Student: The target is a Rho guanine nucleotide exchange factor from Bacillota: MKRNVWLTVHGEQQYEGMSADSSDLRVRGTMEETRDGYLLRYEETDGDGKVTTATRLALAPDCIILTRTGEVTSEMVFAEGKEHTSFYAVPYGTLTVAVKAESVKWKLDEDGGMLALRYAITIGGQRGKCALRIRVRTEE

The starting nanobody, numbered sequentially along its chain, is: EVQLVESGGGLVQPGRSLTLSCAASGFDVGSRVVGWYRQAPGKQRELVAAIIFGHTKYADSVKGRFTISRDNAKNSIYLQMNSLRPEDTALYYCAARLVFQYRYYWGQGTQVTVSS

A model of the two together, with the target as the first chain:
């Protein structure tokens, strides 16, 4: 069963030799209970209402899989202590990305909840540290 | 607050050159996907050139003629446009977003008109 939700998405990053950077997004999406956890989906649009990127987060007890499609195509697998290598693709190029999760936590129920990730990243040869926090709240 | 301010547009004859500049504030230009987009009348906005952590990408229509660069000390992005053609006529936008976040930040645009 899918439920309509609000997601408050907060991202932080600090790449070696650069200042910390962050972003916030509040967006509507869906939450669906799965056998081992939850599935979150949301989309972003441009100023004309055209969907530019769709994001899917599959939450399992020890693992989060984050998939993007559209203008950005990527897959990142977050399991604490494990490195995952994949590609980050946009219309005009592809970069190698590697992530190593330092902390993977989530707690959701039928009313929503939170997830939090901290991870090391290398993308296109640039090293950094990132955090992602998402608060989920049902509209019902 | 993230801001992007373009300059350097104008009216030029075919075959001539222009340099566009984009002053950024509120983020380091080296930490984000940054680039130049353009929109001609009646057409969709399209990528011209982008920098992703030191990797540069170009639309096929501008390869060999346009060069994107950045200056981290001035926190600025540039587009050197050589051998300009009438089909390069467009409103040119500087743009930025975080690599894994969903929101683009746009400048107001600077008009480039290439006409005889």
């Amino acid at each position: 069963m899918k439920r309509n939700v609000w997601l408050t998405v907060h991202g932080e990053q600090q790449y070696e030799g650069m200042s910390a950077d962050s972003s916030d997004l509040r967006v509507r999406g869906t939450m669906e209970e799965t056998r081992d956890g939850y599935l979150l989906r949301y989309e972003e649009t441009d100023g004309d209402g055209k969907v530019t990127t769709a994001t899917r987060l599959a939450l399992a007890p020890d693992c989060i899989i984050l998939t993007r499609t559209g203008e950005v195509t990527s897959e990142m697998v977050f399991a604490e202590g494990k490195e995952h290598t994949s590609f980050y693709a946009v219309p005009y190029g592809t970069l190698t990305v590697a992530v190593k999760a330092e902390s993977v936590k989530w707690k959701l129920d039928e009313d929503g909840g939170m997830l939090a990730l901290r991870y090391a990243i290398t993308i296109g040869g640039q090293r950094g540290k990132c955090a992602l926090r998402i608060r989920v709240r049902t509209e019902e | 607050e993230v801001q992007l301010v373009e300059s350097g547009g104008g009216l030029v004859q075919p075959g001539r050159s222009l340099t566009l500049s984009c002053a950024a504030s509120g983020f380091d230009v080296g930490s984000r996907v940054v680039g130049w987009y353009r929109q001609a009348p009646g057409k969709q906005r399209e990528l011209v050139a982008a920098i992703i952590f030191g990797h540069t990408k170009y639309a096929d229509s501008v390869k060999g003629r346009f060069t994107i660069s950045r200056d981290n000390a001035k926190n600025s992005i540039y587009l050197q446009m050589n051998s300009l053609r009438p089909e390069d006529t467009a409103l040119y936008y500087c743009a930025a977003r975080l690599v894994f976040q969903y929101r683009y930040y746009w400048g107001q645009g600077t008009q480039v008109t290439v006409s005889s």

Tutor: Every structure and outcome here comes from computation, and none from measurement.

Student: What happens with D28F in CDR1 and Q101T in CDR3?

Tutor: The pair is predicted to be very damaging. D28 hydrogen bonds to the target's S19, which a phenylalanine side chain cannot do, while Q101 only grazes the target near G11 and S23. The candidate has no reliably modelled binding position, so neither replacement can be singled out.

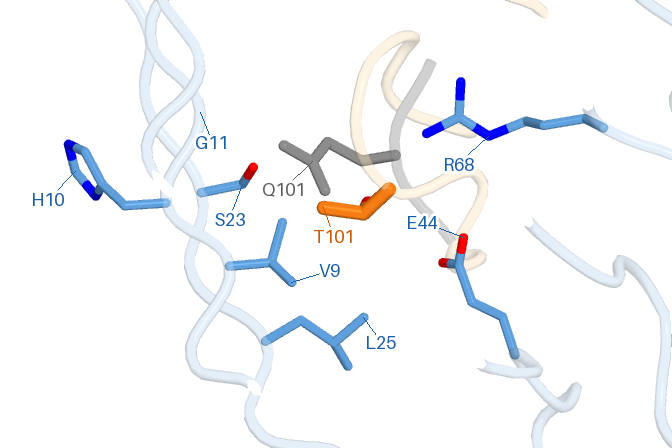
Q101T near target V9, G11, S23 and E44, with the old side chain gray, the new one orange and target residues blue. Dashes in these pictures mark polar contacts in a single prediction; only those that persist from model to model count as bonds in the text.

Student: And Y102T, also in CDR3?

Tutor: Predicted binding is much stronger, and this becomes the parent sequence. Tyrosine lies against target E44, T53 and R68, with a backbone hydrogen bond to E44. Threonine instead hydrogen bonds to target T52 and T53 and nestles against E71 and V72. A short side chain holding its hydroxyl near the backbone seems to suit this partly polar patch.

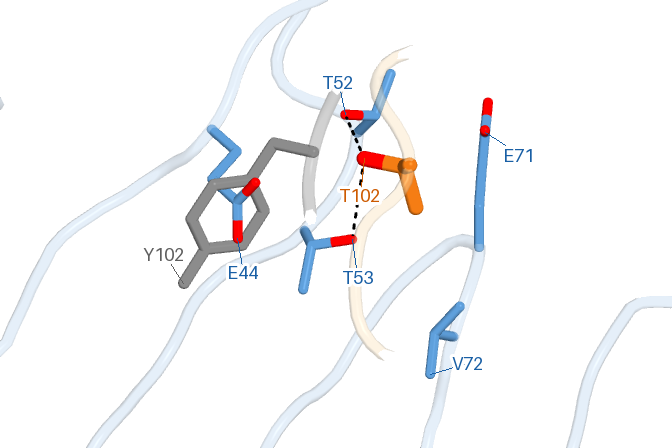
Y102T, with the old binder laid onto the new pose, beside target E44, T52, T53, E71 and V72.

Student: What about G30S in CDR1?

Tutor: It ranks far worse. Both residues merely brush target M18, so their own contacts do not explain the drop. Elsewhere, binder S31 leaves M18 and binder F100 loses side-chain contact with target R68. Glycine may allow a loop shape that serine disfavors.

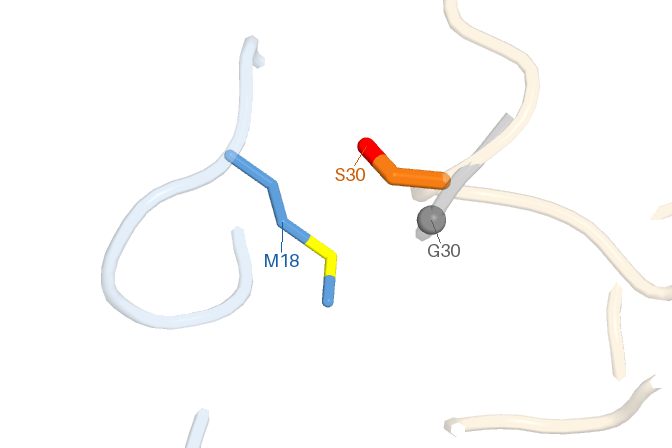
G30S beside target M18.

Student: How does V99F in CDR3 fare?

Tutor: It is predicted to be very harmful. Phenylalanine keeps valine's backbone hydrogen bond and packing with target Y88 and also reaches I123. However, the binder shifts, and its D28 loses a hydrogen bond to the backbone of target S19. The ring may fit only by displacing the rest of the interface.

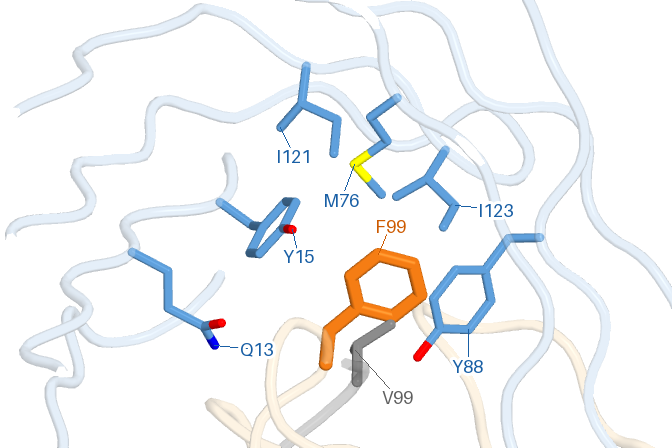
V99F among target Q13, Y15, Y88 and I123.

Student: Suppose H55N in CDR2 comes with F100L in CDR3.

Tutor: That candidate ranks worse. H55 touches target L95 and hydrogen bonds to the backbone of G124, whereas asparagine finds no lasting partner. Leucine keeps the backbone bond to target R68 and the contacts with Y88 and I121, but trades packing against R68, M76 and I123 for Y119. Either replacement could be responsible.

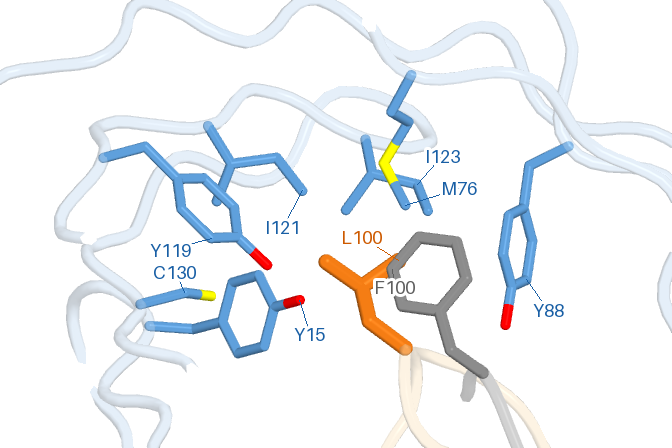
F100L among target M76, Y88, Y119, I121 and I123.

Student: And F100Y alone?

Tutor: Predicted binding is much weaker. Tyrosine retains the backbone bond to target R68 and still meets M76, Y88 and I121, but its ring does not rest against R68 or I123. There may be too little room to extend an already large side chain with a hydroxyl.

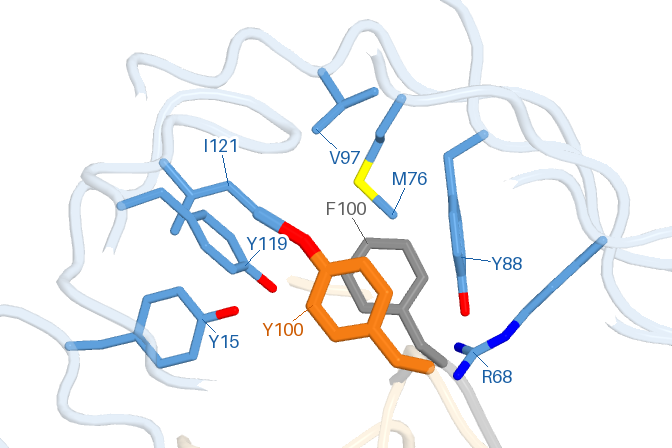
F100Y among target R68, M76, Y88 and I121.

Student: What do S31L in CDR1 and K57V in CDR2 do together?

Tutor: They are predicted to be highly damaging. Leucine extends serine's contact with target M18 to Y15 and Q126, while valine, like lysine, leans on target Y92. The binder moves, though, and its F53 comes away from target Y15. Leucine may be competing for the surface that F53 occupies.

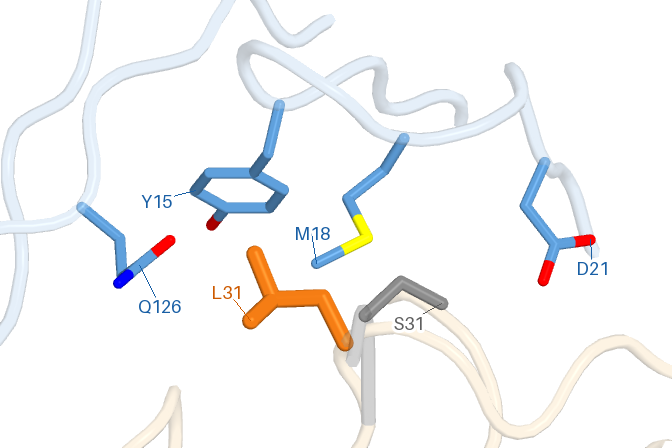
S31L beside target Y15, M18, D21 and Q126.

Student: What if S31L is the only replacement?

Tutor: It also ranks far worse than the parent sequence. Serine sits against target M18, but with leucine no dependable arrangement of the complex emerges. S31L is therefore enough to cause a large predicted loss, perhaps through its bulk, and the effect of K57V remains unknown.

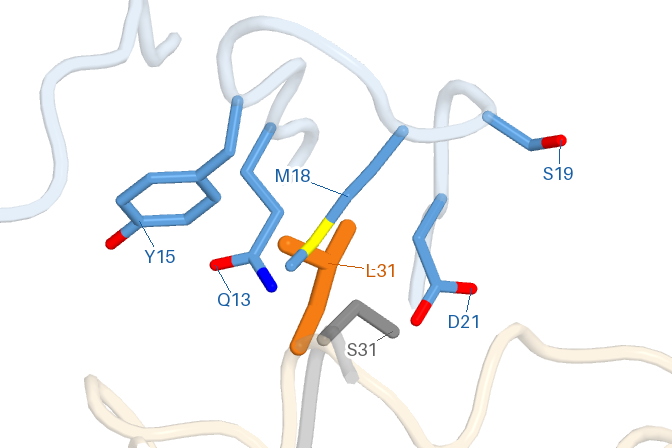
S31L near target Q13, Y15, M18, S19 and D21.

Student: Back in CDR3, what about V99P?

Tutor: Proline is predicted to be very harmful. The backbone hydrogen bond to target Y88 survives, but valine's packing against that residue disappears, and proline may also constrain the loop. Together with V99F, this suggests that the site needs valine's particular size and shape.

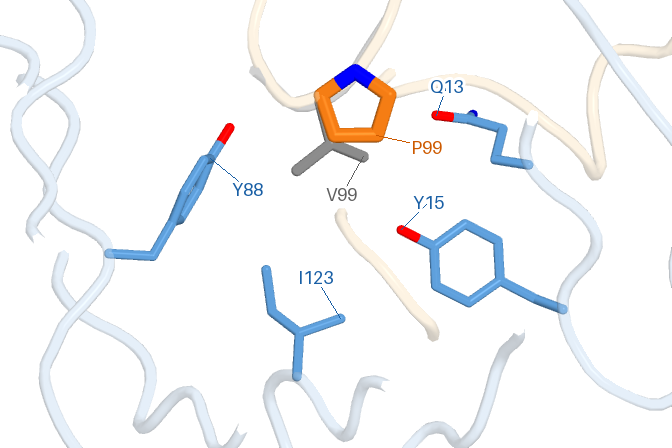
V99P among target Q13, Y15, Y88 and I123.

Student: How about G30S with T102F?

Tutor: Predicted binding is far weaker. Position 30 still only skims target M18. Phenylalanine gives up threonine's hydrogen bonds to target T52 and T53 and settles against E44, T53, R68 and V72, much like the starting tyrosine. Since G30S alone ranks far worse, the ring's share of the loss is uncertain.

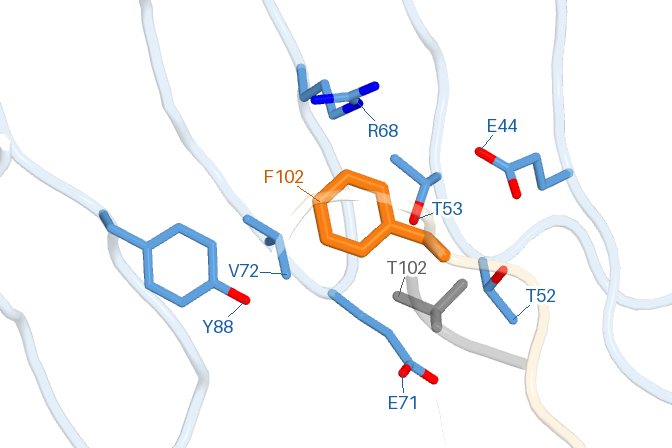
T102F among target E44, T52, T53, R68 and V72.

Student: What does K57F do in CDR2?

Tutor: It is predicted to be advantageous, and it joins Y102T in the parent sequence. Lysine rests only on target Y92, whereas phenylalanine covers Y92, G93 and L95. A broad nonpolar ring plausibly matches this largely hydrophobic surface better than a flexible, charged chain.

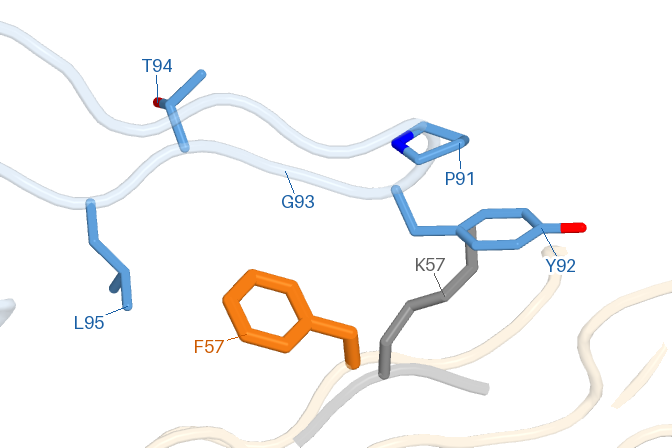
K57F beside target P91, Y92, G93 and L95.

Student: And S31D combined with F57H?

Tutor: This candidate ranks worse. Aspartate keeps the contact with target M18 and adds Y15, but brings a negative charge close to the target's D21. Histidine touches target Y92 and hydrogen bonds to its backbone, yet leaves G93 and L95 uncovered. Charge repulsion and lost packing could both contribute.

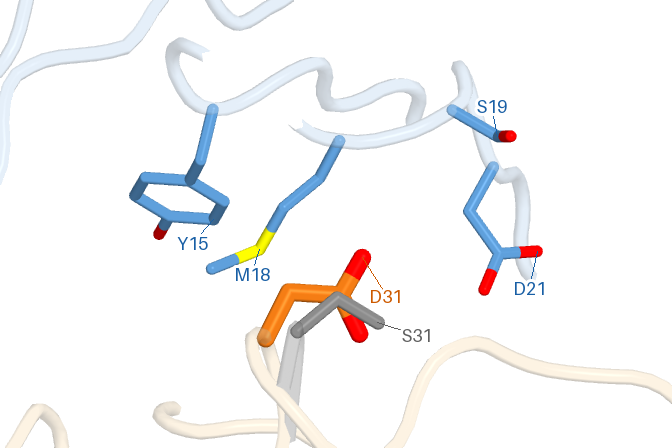
S31D near target Y15, M18, S19 and D21.

Student: What happens with R97Q in CDR3?

Tutor: Predicted binding is weaker. Arginine hydrogen bonds to target Y88, while the shorter glutamine makes no persistent contact. The binder also repositions, separating its I52 from target L95 and its F53 from target Q126. Arginine's reach may help hold the nanobody in place.

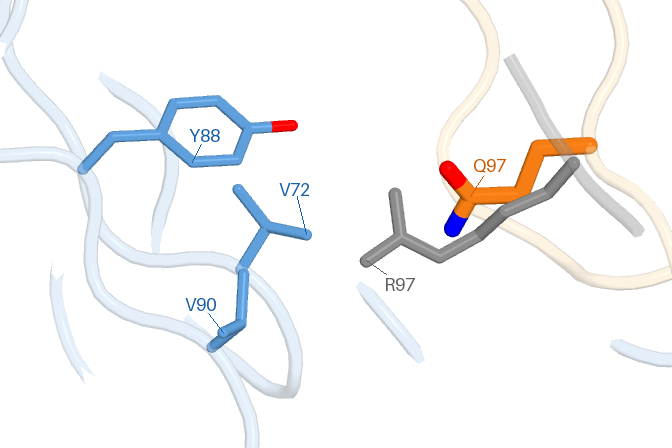
R97Q near target V72, Y88 and V90.

Student: How do V99P and T102Y fare together?

Tutor: The combination is predicted to be severely damaging. Proline keeps the backbone bond to target Y88 but exchanges packing against Y88 and I123 for Q13. Tyrosine hydrogen bonds with target E44, T52 and R68, while losing threonine's bond to T53 and contact with E71. Both residues also rank far worse in the earlier single comparisons, so both probably contribute.

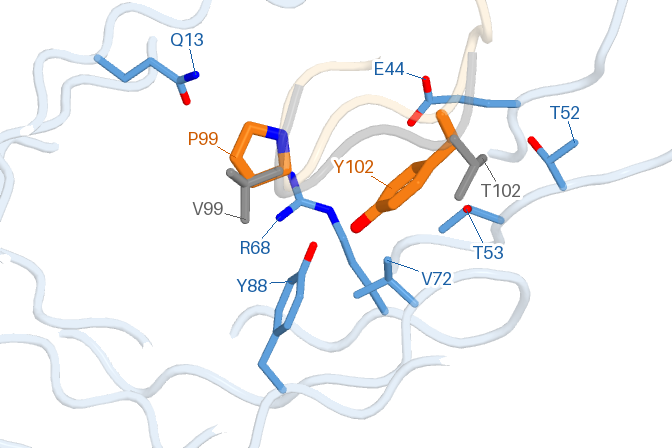
T102Y and V99P among target Q13, E44, T52, T53, R68 and Y88.

Student: What about H55S with F100T?

Tutor: The pair is predicted to be helpful, and both enter the parent sequence. Serine only brushes target L95 and loses histidine's backbone partner, target G124. Threonine gives up phenylalanine's hydrophobic contacts but keeps the backbone bond to target R68 and adds a hydrogen bond to Y119. In the binder's framework, Y37 and Q44 gain hydrogen bonds to target E71 and K50, respectively. Smaller side chains may let the nanobody settle differently, though neither replacement can take the credit alone.

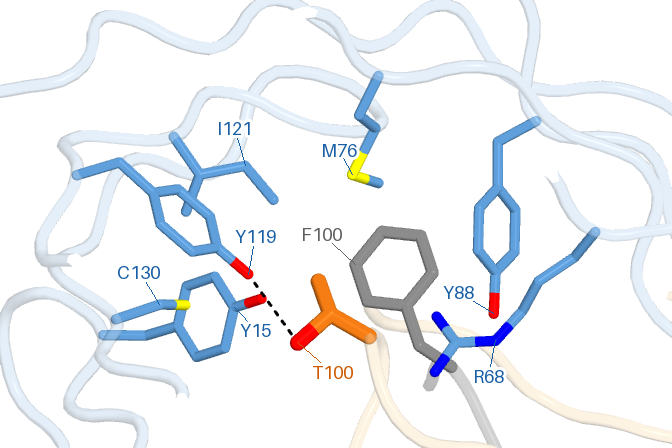
F100T among target R68, M76, Y88, Y119 and I121.

Student: And T100E?

Tutor: It is predicted to be tolerated, ranking about the same, so the parent sequence keeps threonine. Glutamate preserves the backbone bond to target R68, loses the hydrogen bond to Y119 and lies against M76, Y88 and I121. Packing by its longer chain may offset the lost bond.

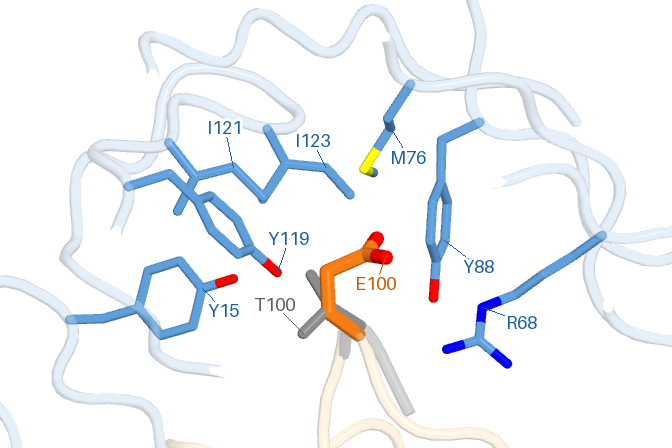
T100E among target R68, M76, Y88, Y119 and I121.

Student: Which candidate ranks best overall?

Tutor: The one carrying H55S, K57F, F100T and Y102T, which ranks far better than the start and has a confidently predicted interface: EVQLVESGGGLVQPGRSLTLSCAASGFDVGSRVVGWYRQAPGKQRELVAAIIFGSTFYADSVKGRFTISRDNAKNSIYLQMNSLRPEDTALYYCAARLVTQTRYYWGQGTQVTVSS

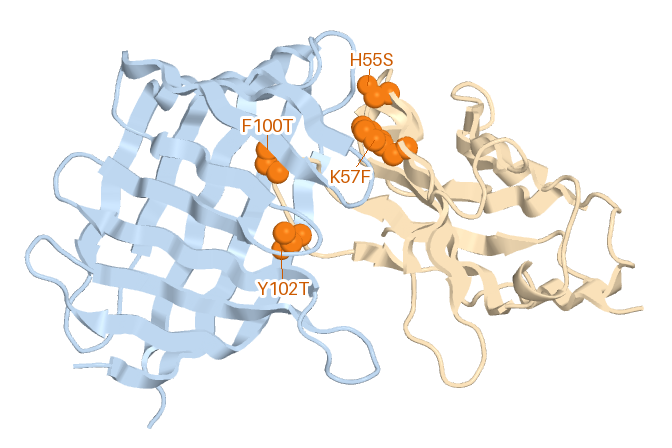
The whole final complex, with the target pale blue, the binder pale orange and side chains that differ from the start as orange spheres.

Student: So what does this target want from a binder?

Tutor: The predictions favor an interface centered on CDR3. There, R97 reaches target Y88, L98 lies across target Q13, D21 and S23, and a compact V99 fits against target Y15, Y88 and I123. At binder position 102, small, polar threonine is strongly preferred to tyrosine. Position 100 keeps its backbone bond to target R68 in every variant tried, and threonine and glutamate serve about equally there alongside S55.

In CDR2, the predictions favor phenylalanine at 57 over the target's Y92, G93 and L95, while F53, never varied here, covers target Y15 and I123. In CDR1, they favor glycine at 30 and a small, uncharged serine at 31, next to the salt bridge from R32 to target D21.

They argue against leucine at 31, phenylalanine or proline at 99, tyrosine at 100 or 102, shortening R97 to glutamine and, less certainly, negative charge near target D21. A side chain that touches more of the target can still weaken predicted binding, so each added contact has to be weighed against what it displaces.